The target is the quinol monooxygenase YgiN from Hyphomicrobiales: MSYIVVARWVAKKEHQGDIERILQEFVPQCLTEPGCRSFVAHQSVERPQEFLLYEHYGEEKDFTDHQATSHFKELVLQRAVPLLESRERVPYRILA

The starting binder is a nanobody, numbered sequentially along its chain: EVQLVESGGGLVQAGGSLRLSCVASGIISDDDLLAWYRQPPGNERDWVATIFKDKISYADSVKGRFTVSRDNAKNTLYLQMNSLEPEDTATYYCWDGERMIWGQGTLVTVSS

Predicted complex (target, then binder):
């Protein structure tokens, strides 16, 4: 069953550019994961500190594996998290 | 709303040990991405260790010296710190990645 994750990241004011660069490095590595079917990072036009991540995994276990990857630890846990004001993740299933 | 409260910090001699605790006011489970971070004086927060389901990971600087564990029945995350060095001096923060919540921090000072 496909597993969709929608994440919203809000960068600290002075770190918007850092988060942009981190996501540009992160997305291609996510796409190398066998269970990641698509991964698209978006930046809000109106509020450039805000980012929306649309993540599509083959099943929920693939999202679990995603969080155990070396690129998740390096780019998200080590680099991004200290530069964020907030981060939210909400799972969805595909309806249509 | 969940709150995280760290405890167990203090002054310790180099080579010594401390155990930090982080008590959550809400229920935590294996599905929660939990971590320890630390902030050395005058520096940014650094990742220390993560626990998620049966996966545990450590920063290279603490690997072999620190052990993270979790007691879901007590809603508590632990950090056992052994062989402490002066560069381990920092405020240690518990982090809940599911809710993006930080604790208030507990200060660890390692004297030589």
């Amino acid at each position: 069953m496909s597993y969709i994750v929608v994440a919203r990241w809000v960068a600290k004011k002075e770190h918007q550019g850092d988060i942009e660069r981190i996501l540009q490095e992160f997305v291609p590595q996510c796409l190398t994961e066998p269970g990641c079917r698509s991964f698209v990072a978006h930046q809000s036009v109106e509020r450039p500190q805000e980012f929306l991540l649309y993540e599509h995994y083959g099943e929920e276990k693939d999202f679990t594996d995603h969080q155990a990857t070396s690129h998740f630890k390096e780019l998200v846990l080590q680099r991004a998290v200290p530069l964020l004001e907030s981060r939210e993740r909400v799972p969805y299933r595909i309806l249509a | 709303e969940v709150q995280l409260v760290e405890s167990g910090g203090g002054l310790v001699q180099a080579g010594g040990s401390l155990r930090l605790s982080c008590v959550a006011s809400g229920i935590i489970s294996d599905d929660d991405l939990l971590a320890w971070y630390r902030q050395p004086p005058g520096n940014e927060r650094d990742w220390v260790a993560t626990i998620f389901k049966d996966k545990i990971s450590y920063a290279d600087s603490v690997k072999g010296r620190f052990t993270v564990s979790r007691d879901n029945a007590k809603n508590t995350l632990y950090l056992q710190m052994n062989s402490l060095e002066p560069e381990d001096t920092a405020t240690y923060y518990c982090w809940d990645g599911e809710r993006m919540i930080w604790g208030q921090g507990t200060l660890v000072t390692v004297s030589s």

Nothing here was measured: the structures and the effects on binding all come from a prediction model.

## Candidate 1

L33M/F52G leaves the nanobody about as likely to bind, by the model. In CDR1, methionine keeps the leucine's contact with target F72 and also reaches Q67. In CDR2, glycine gives up the ring that lay against the target's helical T64 and Q67. Either that ring contributes little or the methionine compensates. The starting design remains the parent sequence.

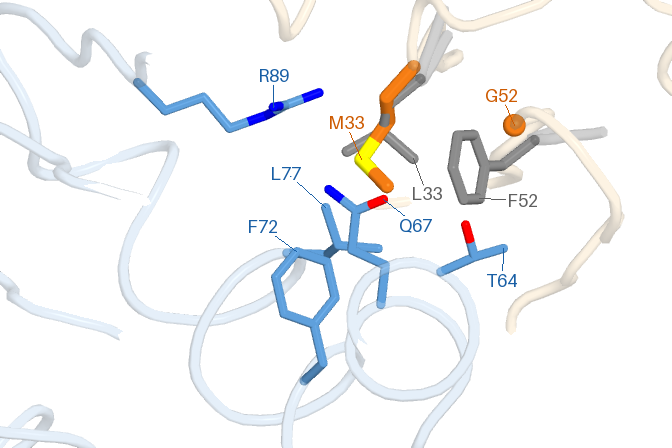
L33M/F52G near target T64, Q67 and F72, with old side chains gray, new ones orange and target residues blue. The close-ups each come from a single predicted structure, whose polar contacts are dashed; the discussion ignores those that don't recur across predictions.

## Candidate 2

With T50W/F52T, both in CDR2, the model finds binding far less likely and cannot place the nanobody reliably. In the parent, T50 rests against target L77. Since position 52 has just tolerated glycine, I suspect the tryptophan is too bulky for the threonine's space, though neither change is tested alone.

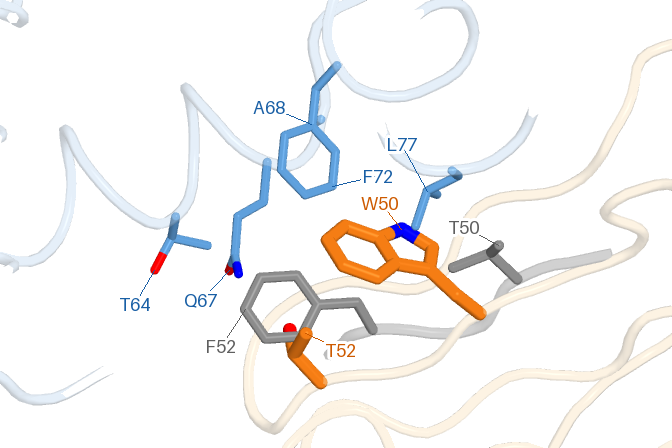
T50W/F52T with target T64, Q67, F72 and L77.

## Candidate 3

F52L/S57P makes no real difference to the predicted likelihood of binding. Leucine covers target T64 and Q67 as phenylalanine did, so this contact does not seem to require an aromatic ring. Further along CDR2, proline only grazes target K73, like the serine before it. The parent sequence is unchanged.

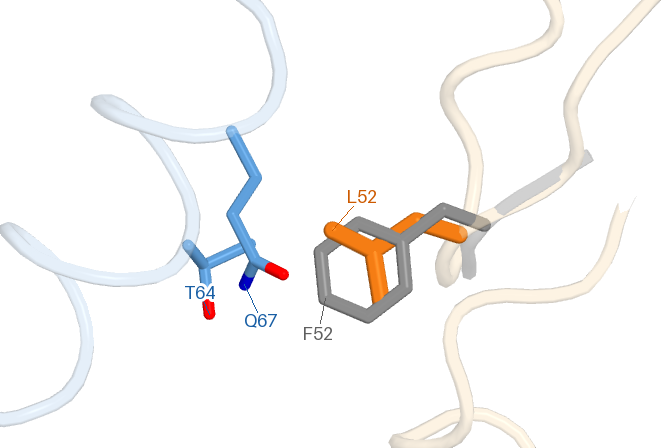
F52L beside target T64 and Q67.

## Candidate 4

F52Y/S57D is more likely to bind, by the model, and becomes the parent sequence. Tyrosine keeps the contacts with target T64 and Q67, while aspartate turns a glancing approach to K73 into close packing and a salt bridge. That charge pair is the likeliest source of the gain. Elsewhere, binder K53 pairs with target E60 and binder M100 reaches V81, although framework Y37 loses target P82.

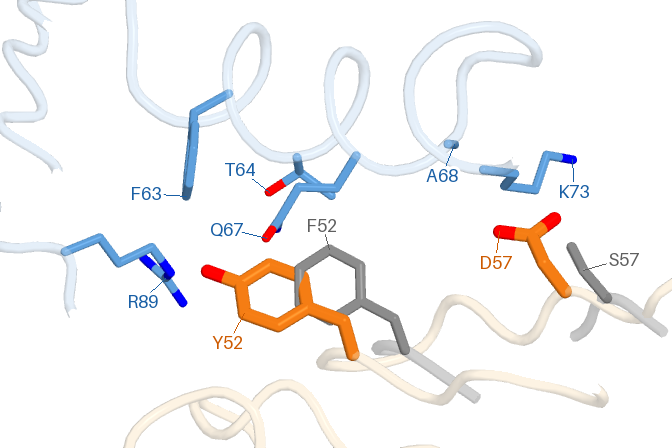
F52Y/S57D with target T64, Q67, A68 and K73.

## Candidate 5

T50R/D57S/W95F sharply lowers the predicted chance of binding, and no dependable arrangement of the complex emerges. Serine removes the charge that paired with target K73, arginine brings a long, charged side chain next to hydrophobic L77, and phenylalanine shrinks the CDR3 ring that covered L77 and V81. The starting design docked with serine at 57, so the other changes probably share the blame.

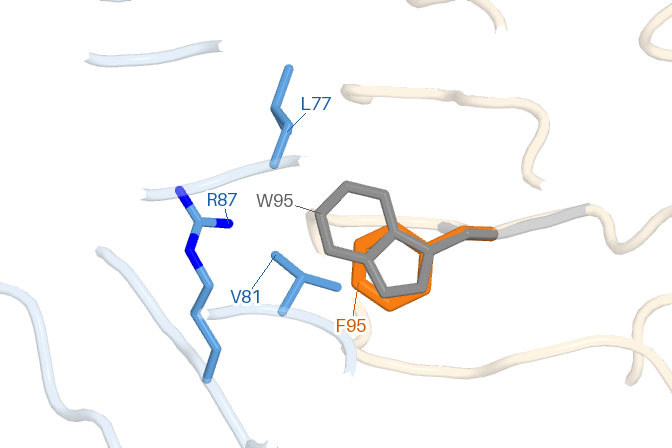
W95F overlaid on the parent's pose, with target L77, V81 and R87.

## Candidate 6

The model rates D31W/G97R/M100K much less likely to bind, and its docking becomes uncertain. In the parent, CDR1's D31 skims target R89. In CDR3, the G97 backbone hydrogen-bonds to target R87, and M100 lies along V81, L84, S86 and R87. Removing an acid and adding positive charges beside an arginine-bearing strand plausibly causes repulsion, and the added bulk may also matter.

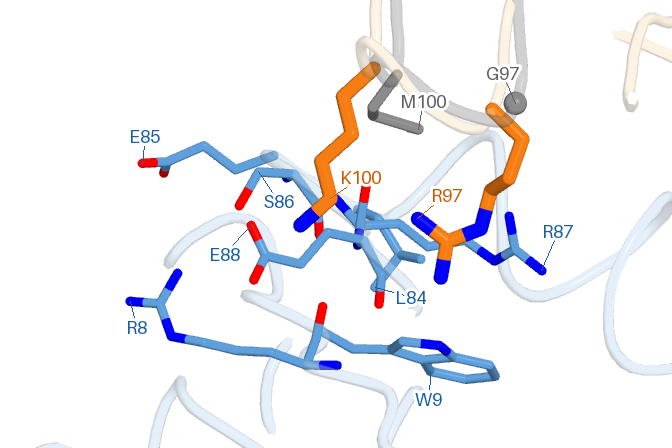
G97R/M100K overlaid on the parent's pose, with target L84, S86, R87 and E88.

## Candidate 7

D31E/E98N is less likely to bind, by the model. The longer acid at 31 comes close to target E60, a like charge, and asparagine in CDR3 reduces the salt bridge with target R89 to a hydrogen bond. Binder K53 gains a hydrogen bond to T64, but D57 loses its bridge to target K73 and M100 leaves V81. Poorer charge matching would explain the decline.

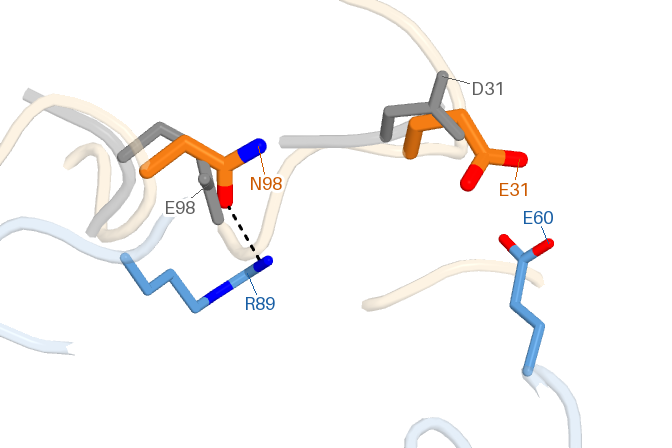
D31E/E98N with target E60 and R89.

## Candidate 8

Y52F/K53F/M100S raises the predicted likelihood of binding and is carried forward as the parent sequence. The restored F52 touches target T64, Q67 and A68, while F53 exchanges the lysine's salt bridge with E60 for packing against T64. Serine at 100 gives up methionine's broad contact but hydrogen-bonds to target R87, including its backbone, which suits an exposed strand.

Around them, binder Y37 regains target P82, framework E44 hydrogen-bonds to H15, and W95 meets R87. The credit cannot be divided among the changes, but the tyrosine hydroxyl at 52 appears dispensable.

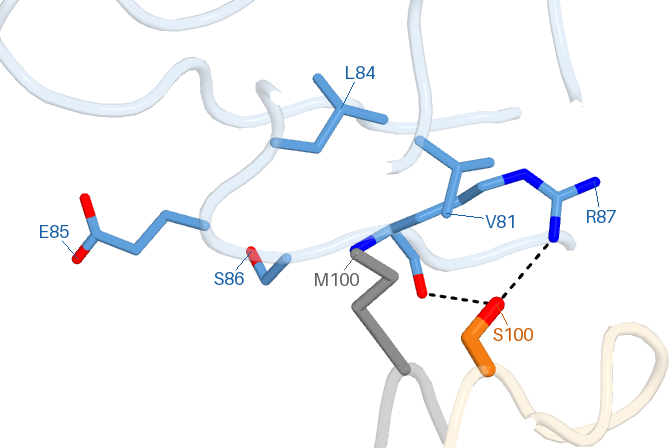
M100S with target V81, L84, S86 and R87.

## Candidate 9

For F53H/E98P, modelled binding is far less likely. Histidine scarcely reaches target T64, where phenylalanine made firm contact, and proline cannot replace the glutamate's salt bridge with target R89. Proline may also constrain the CDR3 backbone unfavorably. Binder D57 loses its bridge to K73 too, so the disturbance extends beyond the changed residues.

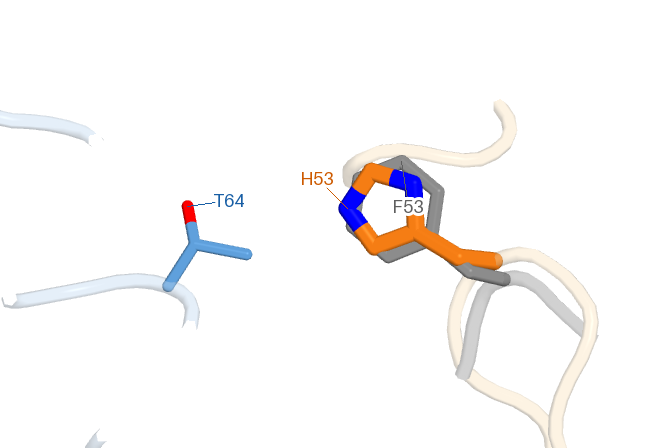
F53H beside target T64.

## Candidate 10

L33W/F53Y/S100A comes out much less likely to bind, and the model settles on no trustworthy complex. Tryptophan may crowd the spot where L33 met target F72, tyrosine adds a hydroxyl to the ring against T64, and alanine lacks the hydroxyl that S100 offered to R87. Without a reliable structure, I cannot say which matters most.

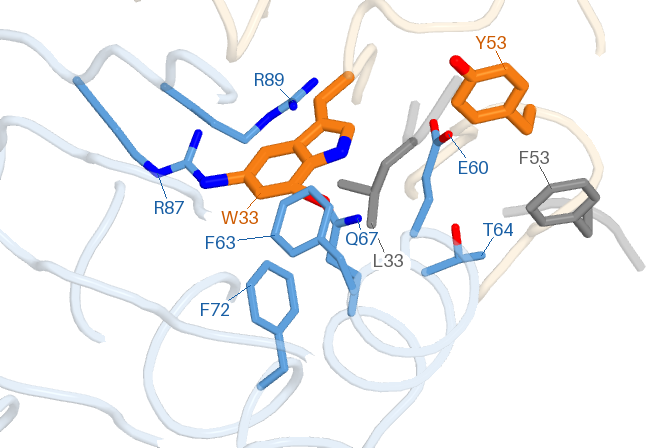
L33W/F53Y with target T64, Q67, F72 and R89.

## Candidate 11

The predicted chance of binding falls steeply with F53L/D57Y/G97R, and the nanobody's placement is again unresolved. Leucine replaces the ring on target T64, and tyrosine removes the acid facing K73. Arginine takes the place of a glycine whose backbone bonds to target R87 and R89. G97R also appears in candidate 6, which strengthens the suspicion that positive charge is unwelcome here.

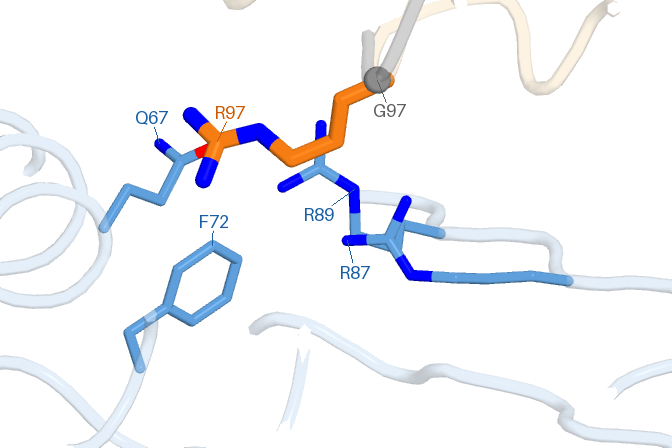
G97R overlaid on the parent's pose, with target Q67, F72, R87 and R89.

## Candidate 12

By the model, L33F/D57L makes binding less likely. Phenylalanine extends the leucine's contact with target F72 to Q67 and L77, but binder T50 and W95 both lose L77, as though displaced. Leucine at 57 abandons the salt bridge with target K73 and merely brushes Q67, A68 and L77. Binder K55 gains T64, while E44 loses H15. The added hydrophobic surface does not seem to repay these losses.

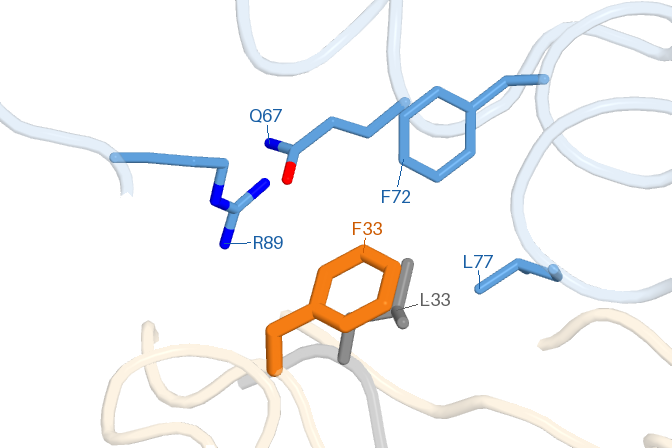
L33F among target Q67, F72, L77 and R89.

## Candidate 13

F52D/E98R is far less likely to bind in the prediction, and the nanobody shifts on the target. Aspartate trades the ring's contacts with target T64, Q67 and A68 for a hydrogen bond to Q67. Arginine at 98 replaces attraction to target R89 with a like charge and only skirts R87, E88 and R89.

In the new position, framework D46 and the W47 backbone hydrogen-bond to target Q78, but W47's packing there is lost, along with the contacts to P82 and H15. The charge reversal is my first suspect, though an acid at 52 may contribute.

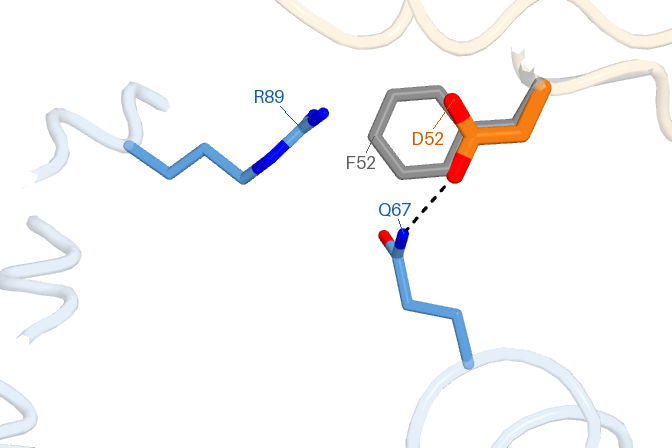
F52D with target Q67 and R89, the parent binder overlaid on the candidate's pose.

## Candidate 14

D57N/E98D leaves the nanobody much less likely to bind, according to the model. Asparagine still lies against target K73 but has no charge to pair with it. The shorter acid at 98 keeps its salt bridge to R89, yet binder W95 loses its packing with target R87 and S100 loses a hydrogen bond there. So the cost may come from both a neutralized CDR2 and a slightly repositioned CDR3.

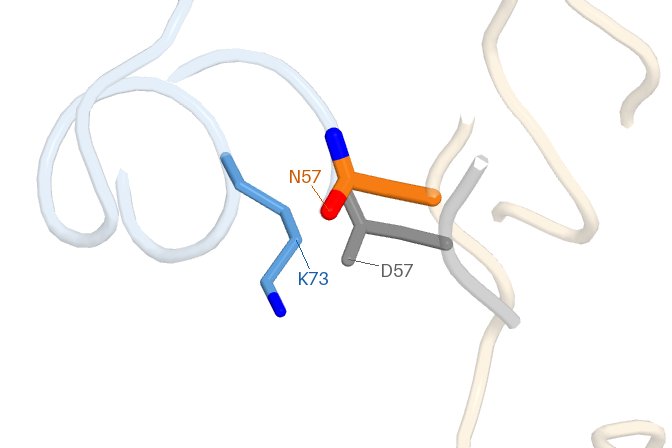
D57N beside target K73.

## Candidate 15

With S29T/G97D the model judges binding more likely, and this becomes the parent sequence. Position 29 in CDR1 has no lasting contact with the target either way. Aspartate at 97 keeps the glycine's backbone hydrogen bonds to target R87 and R89 and adds salt bridges to both. That probably accounts for the gain, even though binder W95 loses L77 and R87. It also shows that position 97 has room for a suitable side chain.

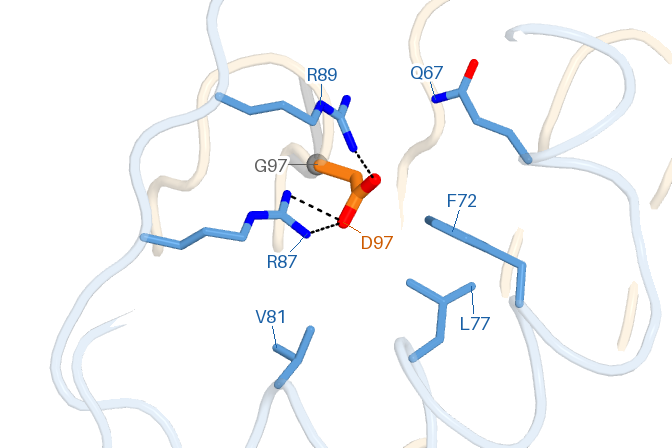
G97D with target Q67, F72, R87 and R89.

## Candidate 16

D97F/S100Q greatly reduces the modelled likelihood of binding. Phenylalanine nestles among target F63, Q67, F72, R87 and R89, but the salt bridges and backbone hydrogen bonds at 97 disappear. Binder L33 loses F72, although W47 and W95 gain L77. Glutamine keeps serine's kinds of contact with target R87, so the loss points mainly to position 97, where broader packing seems a poor substitute for charge pairing.

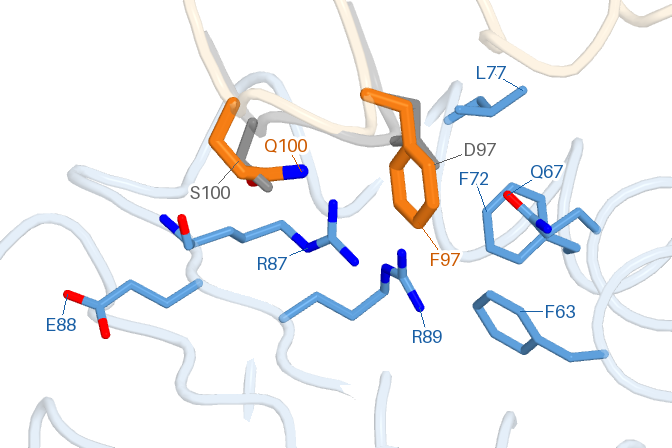
D97F/S100Q with target F63, F72, R87 and R89.

## Candidate 17

Binding is predicted to be far less likely for W95D/S100Y. Aspartate gives up the tryptophan's hydrophobic contact with target V81 for a salt bridge to R87. Tyrosine lies along target S86 and R87 and makes a main-chain hydrogen bond with the latter. Meanwhile, binder D97 loses its backbone bonds to R87 and R89, and framework R45 approaches the like-charged target K12. Another acid near the arginines is apparently no help if CDR3 loses its seating.

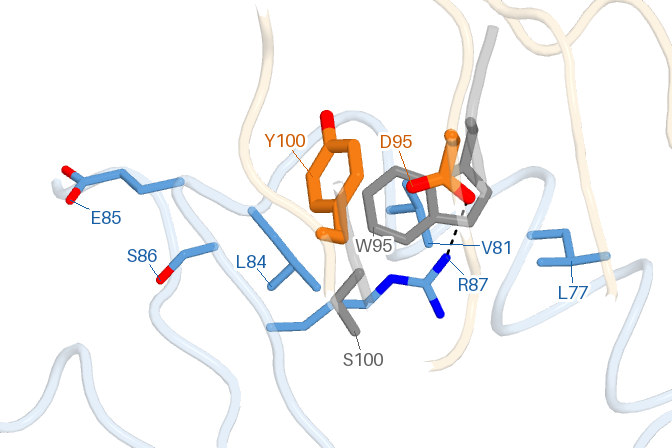
W95D/S100Y with target L77, V81, S86 and R87.

## Candidate 18

W95M/D97Q is much less likely to bind, by the model. Methionine loses target V81 and makes only marginal contact with L77 and R87. Glutamine hydrogen-bonds to target Q67 and R87 and touches F72, but lacks the aspartate's salt bridges and backbone bonds. Binder S100 also loses a hydrogen bond to R87. Weaker packing and lost charge probably both contribute.

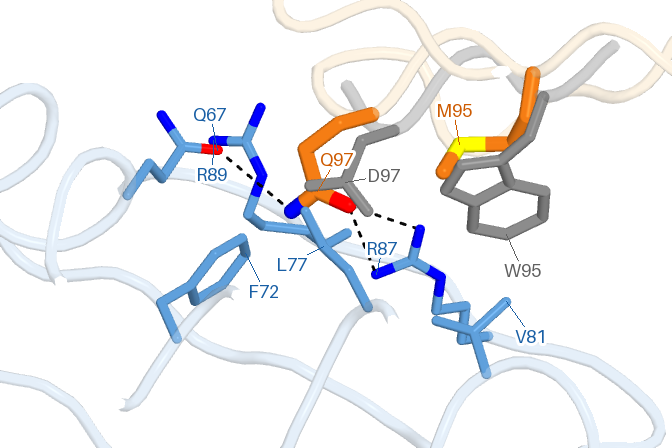
W95M/D97Q with target Q67, F72, V81, R87 and R89.

## What the predictions favor

The best design is candidate 15, which carries S29T/K53F/S57D/G97D/M100S relative to the start. It is predicted to be far more likely to bind than the starting nanobody, and its interface is modelled with confidence.

Its sequence is: EVQLVESGGGLVQAGGSLRLSCVASGIITDDDLLAWYRQPPGNERDWVATIFFDKIDYADSVKGRFTVSRDNAKNTLYLQMNSLEPEDTATYYCWDDERSIWGQGTLVTVSS

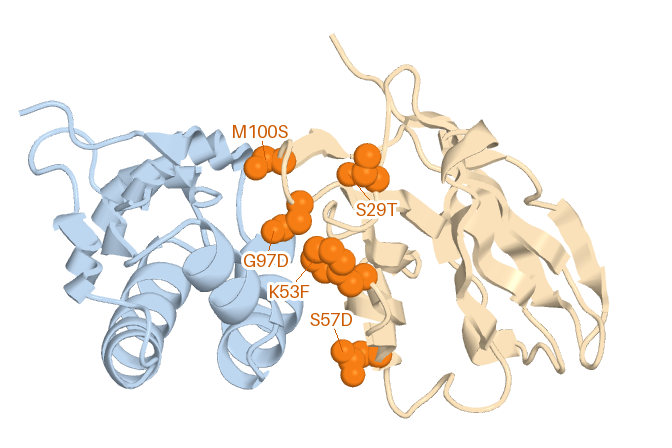
The whole final complex, with the target pale blue, the binder pale orange and side chains that differ from the start as orange spheres.

The predictions favor acids placed against the target's basic residues: binder D57 at K73, and D97 at R87 and R89, with its backbone hydrogen bonds intact. A small polar S100 supports the contact with R87. E98 is not a steady contact in the final model, but every candidate that replaced it fared worse, so it is safest kept.

The target's helices favor hydrophobic partners. Binder L33 meets F72 and L77, Y37 covers L77, V81 and P82 while bonding to the L77 backbone, and W95 and W102 rest on V81. Binder W47 lies against K73 and Q78, and F52 and F53 cover the surface around T64, with position 52 apparently the more forgiving. At the edge, binder E44 pairs with target K12 and H15, though it also sits near the like-charged E14.

The predictions argue against positive charge at binder positions 97, 98 and 100, neutralizing 57 or 97, large side chains at 50, aromatic rings at 33, and replacing W95. These changes were all tested in combination, so the overall pattern is firmer than any single verdict: the model favors matched charges at K73 and the arginine strand, with the hydrophobic contacts on L77 and V81 preserved between them.